# Editing an antibody Fv against a bacterial STAS domain

The surface this antibody covers on its target, a bacterial STAS domain-containing protein, combines charged helices, short loops and a strand with exposed backbone groups.

Target: MATLKNQKVKIMILKLDRDIDVSDMEQICGIIDHSRGKGYTFFILDLGAVNHVNFLGLRRLSQAAERQREAGGELALTGVNGYLKNIFQIVGVYKDFQYVTSCCNGIQQIQKDQQIQDLDVAVINGKSFKGLGKASVNSAGLQNY

Starting Fv: VH: EVQLQESGPSLVKPSQTLSLTCSVTGDFHWVNSASWIRKFPGNKLEYMGYIYNEDITEYHPSLKSRISITRDTSKNQYYLQLNSVTTEDTATYYCARYRLDYWGQGTSVTVSS VL: DIVLTQSPATLSVTPGDSVSLSCRASQSVGIRLHWYQQKSHESPRLLIKYIKHLQSGIPSRFSGSGSGTDFTLSINSVETEDFGMYFCQQSYSDAYTFGGGTKLEIK

Structure prediction before any mutation:
Amino acid sequence: MATLKNQKVKIMILKLDRDIDVSDMEQICGIIDHSRGKGYTFFILDLGAVNHVNFLGLRRLSQAAERQREAGGELALTGVNGYLKNIFQIVGVYKDFQYVTSCCNGIQQIQKDQQIQDLDVAVINGKSFKGLGKASVNSAGLQNY
Amino acid sequence: EVQLQESGPSLVKPSQTLSLTCSVTGDFHWVNSASWIRKFPGNKLEYMGYIYNEDITEYHPSLKSRISITRDTSKNQYYLQLNSVTTEDTATYYCARYRLDYWGQGTSVTVSS
Amino acid sequence: DIVLTQSPATLSVTPGDSVSLSCRASQSVGIRLHWYQQKSHESPRLLIKYIKHLQSGIPSRFSGSGSGTDFTLSINSVETEDFGMYFCQQSYSDAYTFGGGTKLEIK
Repeated sequence: MATLKNQKVKIMILKLDRDIDVSDMEQICGIIDHSRGKGYTFFILDLGAVNHVNFLGLRRLSQAAERQREAGGELALTGVNGYLKNIFQIVGVYKDFQYVTSCCNGIQQIQKDQQIQDLDVAVINGKSFKGLGKASVNSAGLQNY
Repeated sequence: EVQLQESGPSLVKPSQTLSLTCSVTGDFHWVNSASWIRKFPGNKLEYMGYIYNEDITEYHPSLKSRISITRDTSKNQYYLQLNSVTTEDTATYYCARYRLDYWGQGTSVTVSS
Repeated sequence: DIVLTQSPATLSVTPGDSVSLSCRASQSVGIRLHWYQQKSHESPRLLIKYIKHLQSGIPSRFSGSGSGTDFTLSINSVETEDFGMYFCQQSYSDAYTFGGGTKLEIK
């Protein structure tokens, strides 16, 4: 059993760079699940560059959020514009996600809620969904991505 | 440090509107929400509804016709209005962050003629 | 509405005893079952979310278990600070509901 001195909050961030169709959503949910298998029970999905998401995939994202909660974590969204919020409400998944104002703010909120300052933050660049980027974030942990 | 504090009248007459305020001190951005919960005499808790991230997304169906939850970001406040109250609305009223993980201290309201 | 039935209504124990509090839902609530403590003259406090996940700052003597419709809050070796009311709550339906509560009191 790990001691409190060595606990880290493990946060995966995926920054999306384009509108999301159903196939993209399946890949995103796969990344969330794979990251959770690596211990990243907290996941931030940055939709700041996204203007449209195919609504057929949103139920899959909601199910991924439930799997994060089942593991003791959360799926958080940032950069959700007013159009996307309306779609989420119409589909009935709006309440299924945590909403944060930025990736940095989301990290701070998770640290505060968990009462743990040590972080293991990894970032996946959304250009291709292909590469895993890993950012080491110290106790000051609030670097721009 | 963040604090949620409820305020408003402790006595309201039947048929009037109950108006309560939830004041947030500290990090208003971190709170970003208000749920309203009330505790009746006899220790029964009732979830009333919430406003989260600028949206009013849900009221309890039993209260939908007479409840309103609003906010004023410039004052760091959230509001509850409950119309047409009866003696059955006598309770302690709480505000809490949306996920009910952070609560105010509560305010006691009696509805009586 | 989803009815949550808590039992027993009152549980009288001596500090050091281990206890279990029951919450039964009228239909499955998935993982969306949470536990709160309310001590005398205090506001409710979230203890456990999503059946089993202990909130930060809550002592490890608290634990949660269960699935579907049957849920349990366990306190291993009750301390004097643990006396008070305990409520379960579901967030599965849009109409969130609380159980009727269990009063944990000193024998």

Numbering is sequential along each chain. Binder residues are marked VH or VL; all others belong to the target. Every structure and outcome here is computed, and none has been measured.

## Round 1

Problem: What does VL D94->Q, in CDR-L3, do?

Solution: Predicted binding is essentially unchanged. The aspartate forms a salt bridge with K95, which neutral glutamine only grazes, so this charge pair seems dispensable.

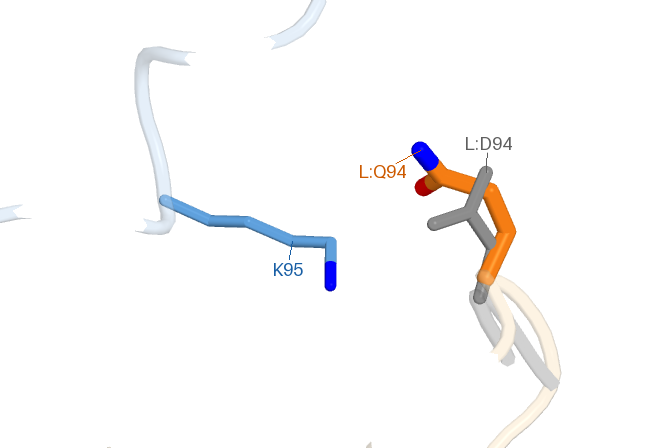
VL D94->Q near K95, with the old side chain gray, the new one orange and target residues blue. Dashes in these pictures mark polar contacts in a single prediction; some don't hold up in repeat predictions, and the text doesn't count them.

## Round 2

Problem: How do VH N53->Q (CDR-H2), VL Y50->G (CDR-L2) and VL Y92->H (CDR-L3) fare together?

Solution: The variant ranks far worse and cannot be placed reliably. In the parent sequence, VH N53 hydrogen-bonds to Y94, VL Y50 rests against R69 and VL Y92 brushes K95. Removing the ring beside R69 could be costly, but no edit is isolated.

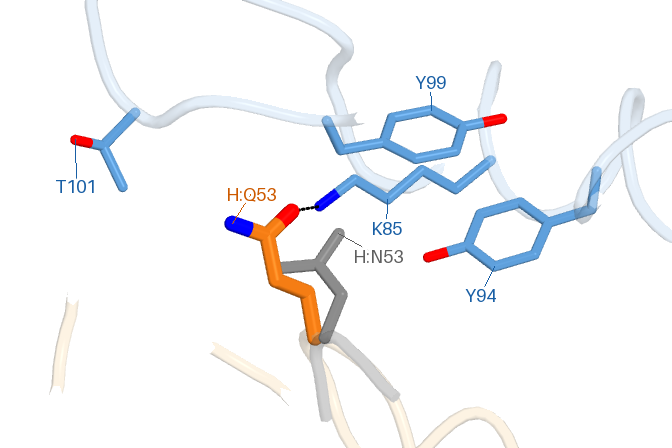
VH N53->Q with K85, Y94, Y99 and T101.

## Round 3

Problem: What follows from VH Y52->R in CDR-H2?

Solution: The ranking hardly moves. Arginine still lies against Y99, and its hydrogen bond goes to the backbone of F97 instead of Y99. A long polar side chain apparently substitutes for the ring, although some contacts elsewhere disappear.

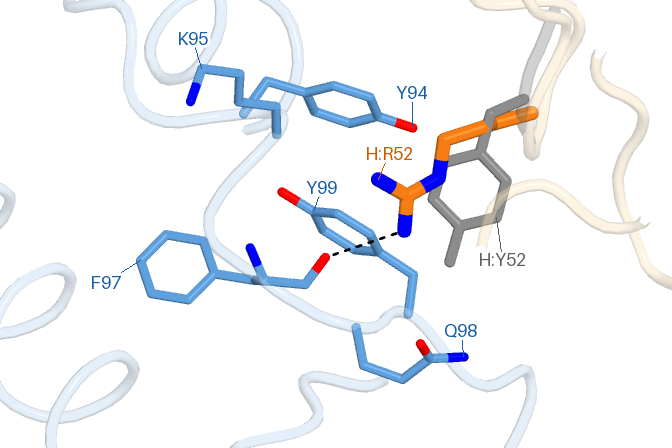
VH Y52->R with F97, Q98 and Y99.

## Round 4

Problem: What happens with VH H29->G and VH W30->Y in CDR-H1?

Solution: Predicted binding is improved, and this becomes the parent sequence. Histidine packed against T101 and hydrogen-bonded to it; glycine uses its backbone to bond with T101 and Q109. Tryptophan lay on Q109 and K112, whereas tyrosine contacts Q98, V100 and Q109 and hydrogen-bonds to D113. VH V31 also gains backbone pairing with Y99. Together, the smaller residues probably let the loop settle along the target strand.

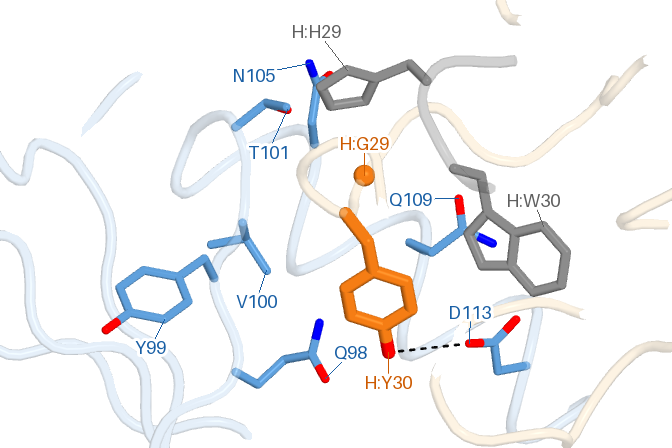
VH H29->G and W30->Y with V100, T101, Q109 and D113, the old binder overlaid on the new pose.

## Round 5

Problem: How does CDR-H1 respond to VH G29->H, Y30->W and V31->K?

Solution: The modelled interface deteriorates sharply. Histidine only packs on Q109, tryptophan finds no lasting contact, and lysine touches T101 without valine's pairing to Y99. The backbone bonds of all this stretch to the strand are gone, suggesting that the bulkier trio fits poorly.

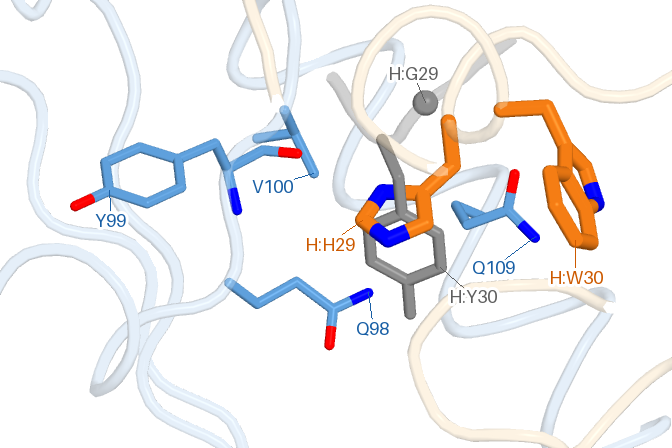
VH G29->H and Y30->W with Q98, V100 and Q109, the old binder overlaid on the new pose.

## Round 6

Problem: What about VH G29->H with VH V31->T?

Solution: The pair is disfavored by the calculation. Threonine, shaped like valine, preserves the Y99 contacts. Histidine reaches N105, Q108 and Q109 but lacks glycine's backbone-to-backbone bond with T101, and VH D55 loses a salt bridge to K85. Those losses may outweigh the added contacts.

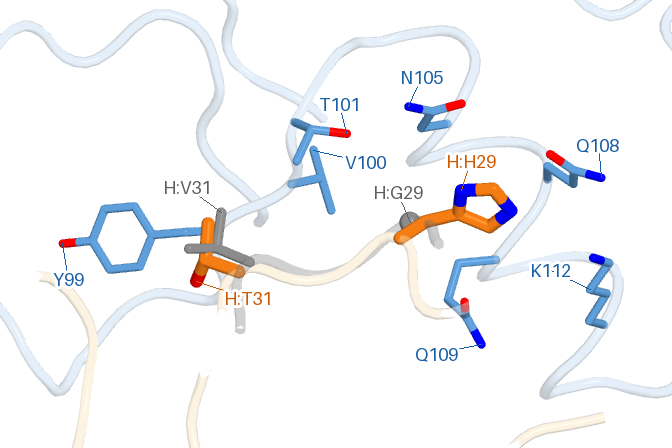
VH G29->H and V31->T with Y99, T101, Q108 and Q109.

## Round 7

Problem: What comes of VH V31->Q, D55->V and Y102->H, spread across the three VH loops?

Solution: They rank much worse, with no dependable binding pose. The original residues respectively pair with Y99, form a salt bridge with K85 and hydrogen-bond to D113. Disturbing any of these could contribute.

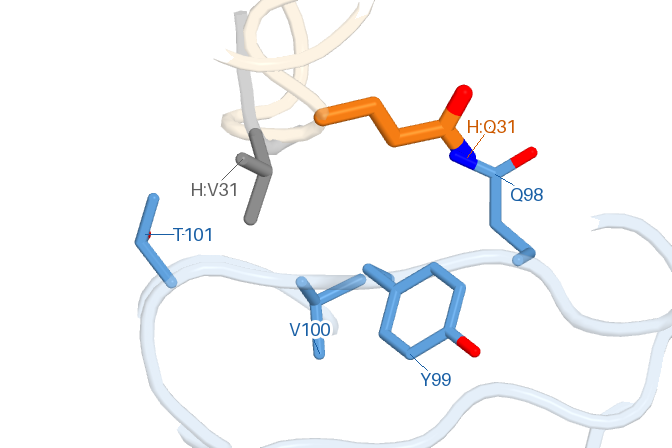
VH V31->Q with Y99 and V100, the variant overlaid on the parent sequence's pose.

## Round 8

Problem: What is the effect of VH F28->S in CDR-H1?

Solution: It is expected to enhance affinity and is carried forward. Phenylalanine lay against N105, Q108 and K112 and made backbone hydrogen bonds, while serine scarcely reaches Q109. VH Y30 now also packs on D113. A hydrophobic ring may suit this polar patch poorly, though the contacts, mostly losses, do not explain the gain.

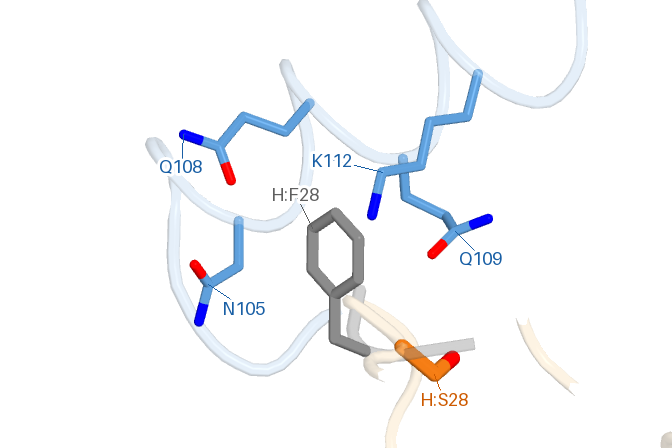
VH F28->S with N105, Q108, Q109 and K112.

## Round 9

Problem: How does VL H53->N, in CDR-L2, compare?

Solution: Predicted binding stays about level. Asparagine keeps histidine's hydrogen bonds to the E70 and G72 backbone but no longer packs on A71. Hydrogen bonding seems to suffice without the ring.

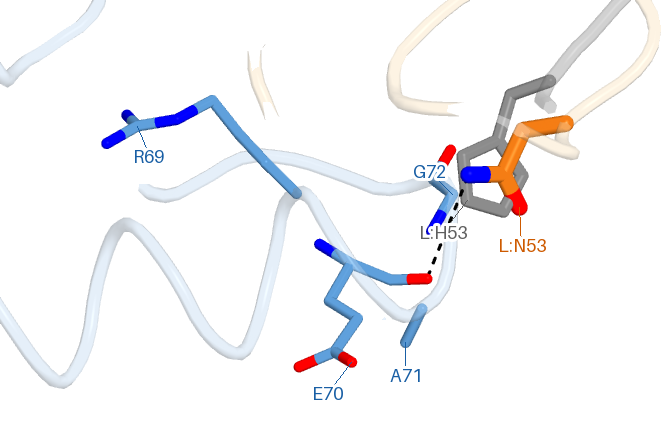
VL H53->N with E70, A71 and G72.

## Round 10

Problem: What do VH Y30->R and VL I31->A (CDR-L1) do together?

Solution: They are expected to reduce affinity greatly. Of tyrosine's partners, arginine retains only Q109, forming no salt bridge with D113. Alanine keeps E70 but loses isoleucine's reach to E66 and R69. Thinner packing on both chains is a plausible cause.

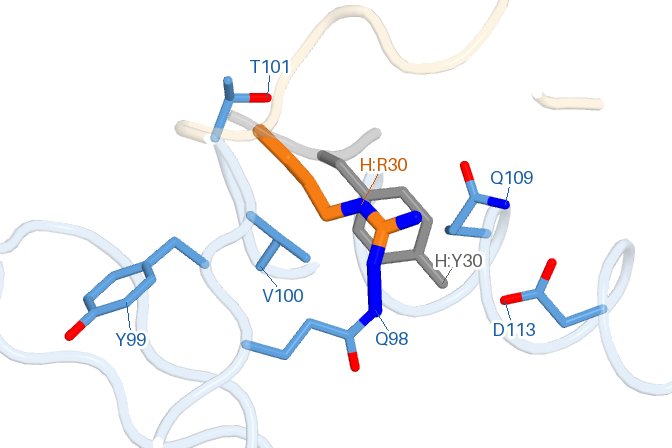
VH Y30->R with Q98, V100, Q109 and D113.

## Round 11

Problem: What does VH Y52->L change?

Solution: The design ranks about the same. Leucine gives up tyrosine's packing and hydrogen bond at Y99 and leans on Y94 and K95 instead. The new nonpolar contact may compensate.

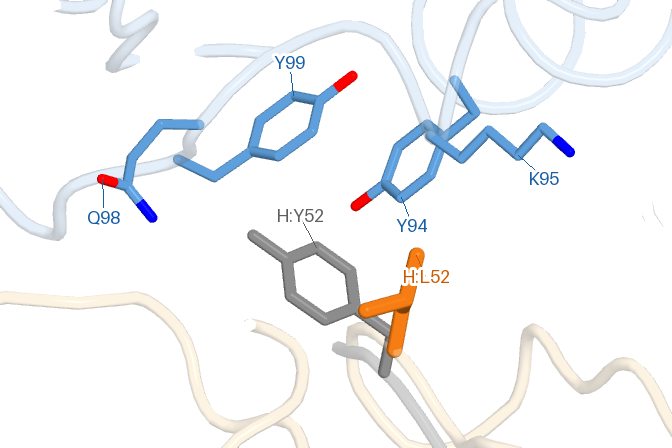
VH Y52->L with Y94, K95 and Y99.

## Round 12

Problem: How does VH Y52->Q fare alongside VH R97->N in CDR-H3?

Solution: The calculation strongly disfavors the pair and finds no trustworthy pose. VH Y52 contacted Y99, and VH R97 formed a salt bridge with D113 that short, neutral asparagine cannot make. Since VH 52 tolerates other replacements, the lost arginine is the likelier cause, though unproven.

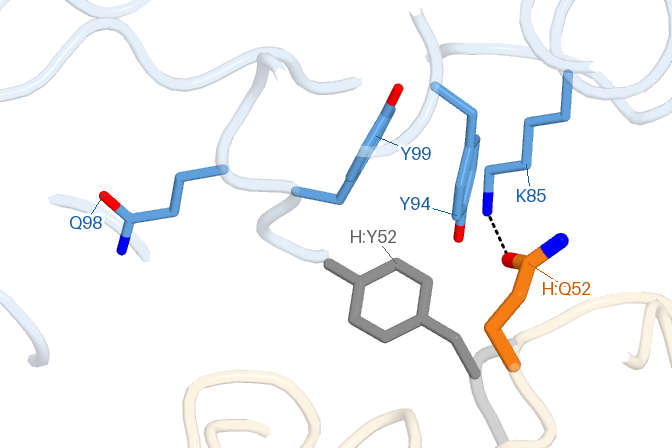
VH Y52->Q with Y94, Q98 and Y99.

## Round 13

Problem: What results from VH Y98->F in CDR-H3?

Solution: The modelled interface is about as good as before. Either ring only skims K95, so the hydroxyl appears to add little.

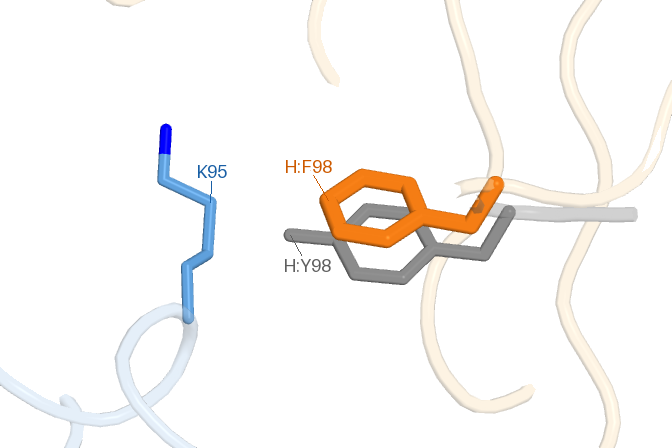
VH Y98->F beside K95.

## Round 14

Problem: What happens when VH Y52->L joins VH Y102->G and VL Y92->N?

Solution: Predicted binding is again roughly unchanged. Leucine trades Y99 for Y94. The other two tyrosines only brushed D113 and K95, and their replacements make no steady contact, suggesting that both are peripheral.

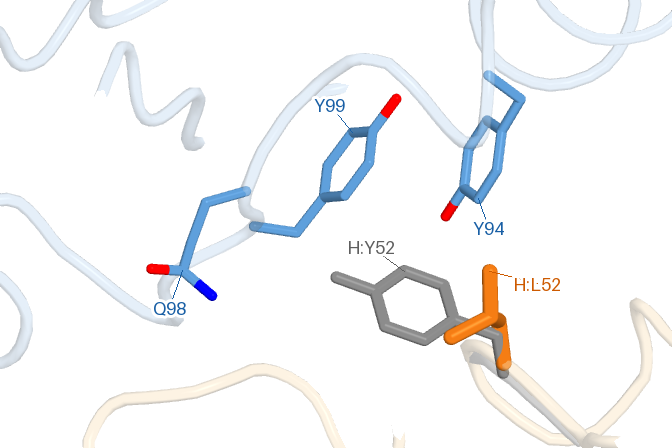
VH Y52->L with Y94, Q98 and Y99.

## Round 15

Problem: What does VH Y30->K do by itself?

Solution: Predicted binding is severely reduced, and the pose becomes uncertain. Lysine could in principle pair with D113, but a flexible chain probably cannot replace a flat ring that spans Q98, V100 and Q109 while hydrogen-bonding to D113.

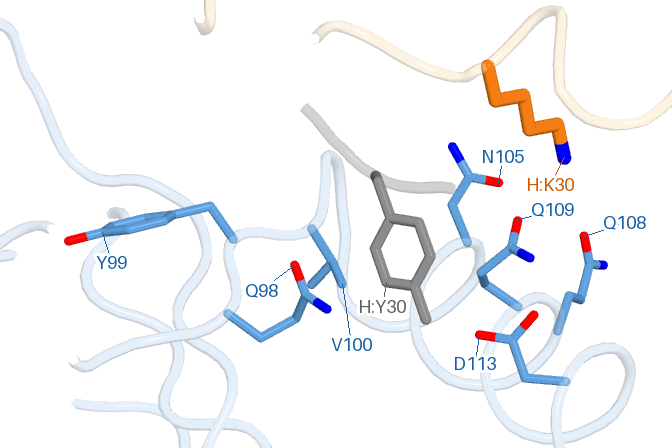
VH Y30->K with Q98, V100, Q109 and D113, the variant overlaid on the parent sequence's pose.

## Round 16

Problem: How do VH Y52->G, N53->D and Y98->F perform together?

Solution: The modelled interface improves, and all three are kept. Glycine surrenders the Y99 contacts. Aspartate forms a salt bridge with K85, which asparagine hardly reached, and its backbone hydrogen-bonds to Y94. Phenylalanine now packs on Y94 and K95, while VH E54 meets G82 and K85 and VH E58 pairs with K95. Removing the VH 52 ring may let CDR-H2 approach these lysines. VH Y98->F alone was neutral, so the gain appears to need one or both of the other edits.

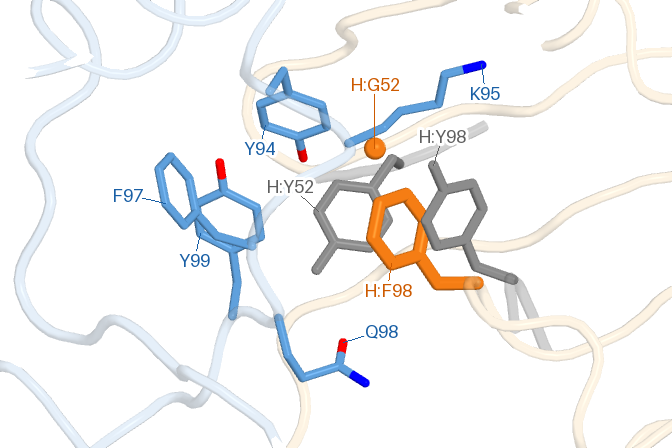
VH Y52->G and Y98->F with Y94, K95 and Y99.

## The resulting design

The round 16 design is the best overall and ranks far better than the start, with a confidently predicted interface. It carries VH F28->S, H29->G, W30->Y, Y52->G, N53->D and Y98->F; VL is unaltered.

Final Fv: VH: EVQLQESGPSLVKPSQTLSLTCSVTGDSGYVNSASWIRKFPGNKLEYMGYIGDEDITEYHPSLKSRISITRDTSKNQYYLQLNSVTTEDTATYYCARFRLDYWGQGTSVTVSS VL: DIVLTQSPATLSVTPGDSVSLSCRASQSVGIRLHWYQQKSHESPRLLIKYIKHLQSGIPSRFSGSGSGTDFTLSINSVETEDFGMYFCQQSYSDAYTFGGGTKLEIK

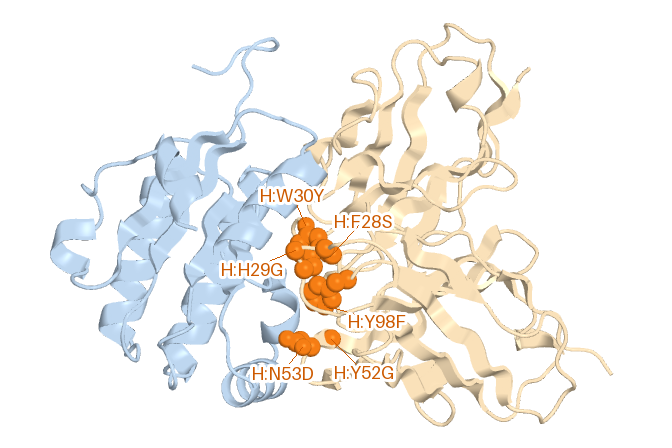
The final complex, target pale blue and binder pale orange, with side chains that differ from the start as orange spheres.

## What the target wants

The predictions favor a compact CDR-H1 along the Y99–T101 strand: serine at VH 28, glycine and valine at VH 29 and 31 for backbone pairing, and tyrosine at VH 30 reaching D113. They also favor acidic VH D53 and E58 facing K85 and K95, combined with glycine at VH 52 and phenylalanine at VH 98 against Y94 and K95.

VH R97 and R99 supply positive charges for D113 and E74, and VL R32 does so for E66 and D96. VL I31 and Y50 cover the helix around R69, although none of these five is tested alone. VL 53 accepts either histidine or asparagine as a hydrogen-bonding side chain, and VL 94 need not be charged.

The calculations argue most directly against lysine at VH 30 and phenylalanine at VH 28. Combined edits also suggest avoiding arginine or tryptophan at VH 30, histidine at VH 29, long side chains at VH 31 and loss of the charge at VH 97.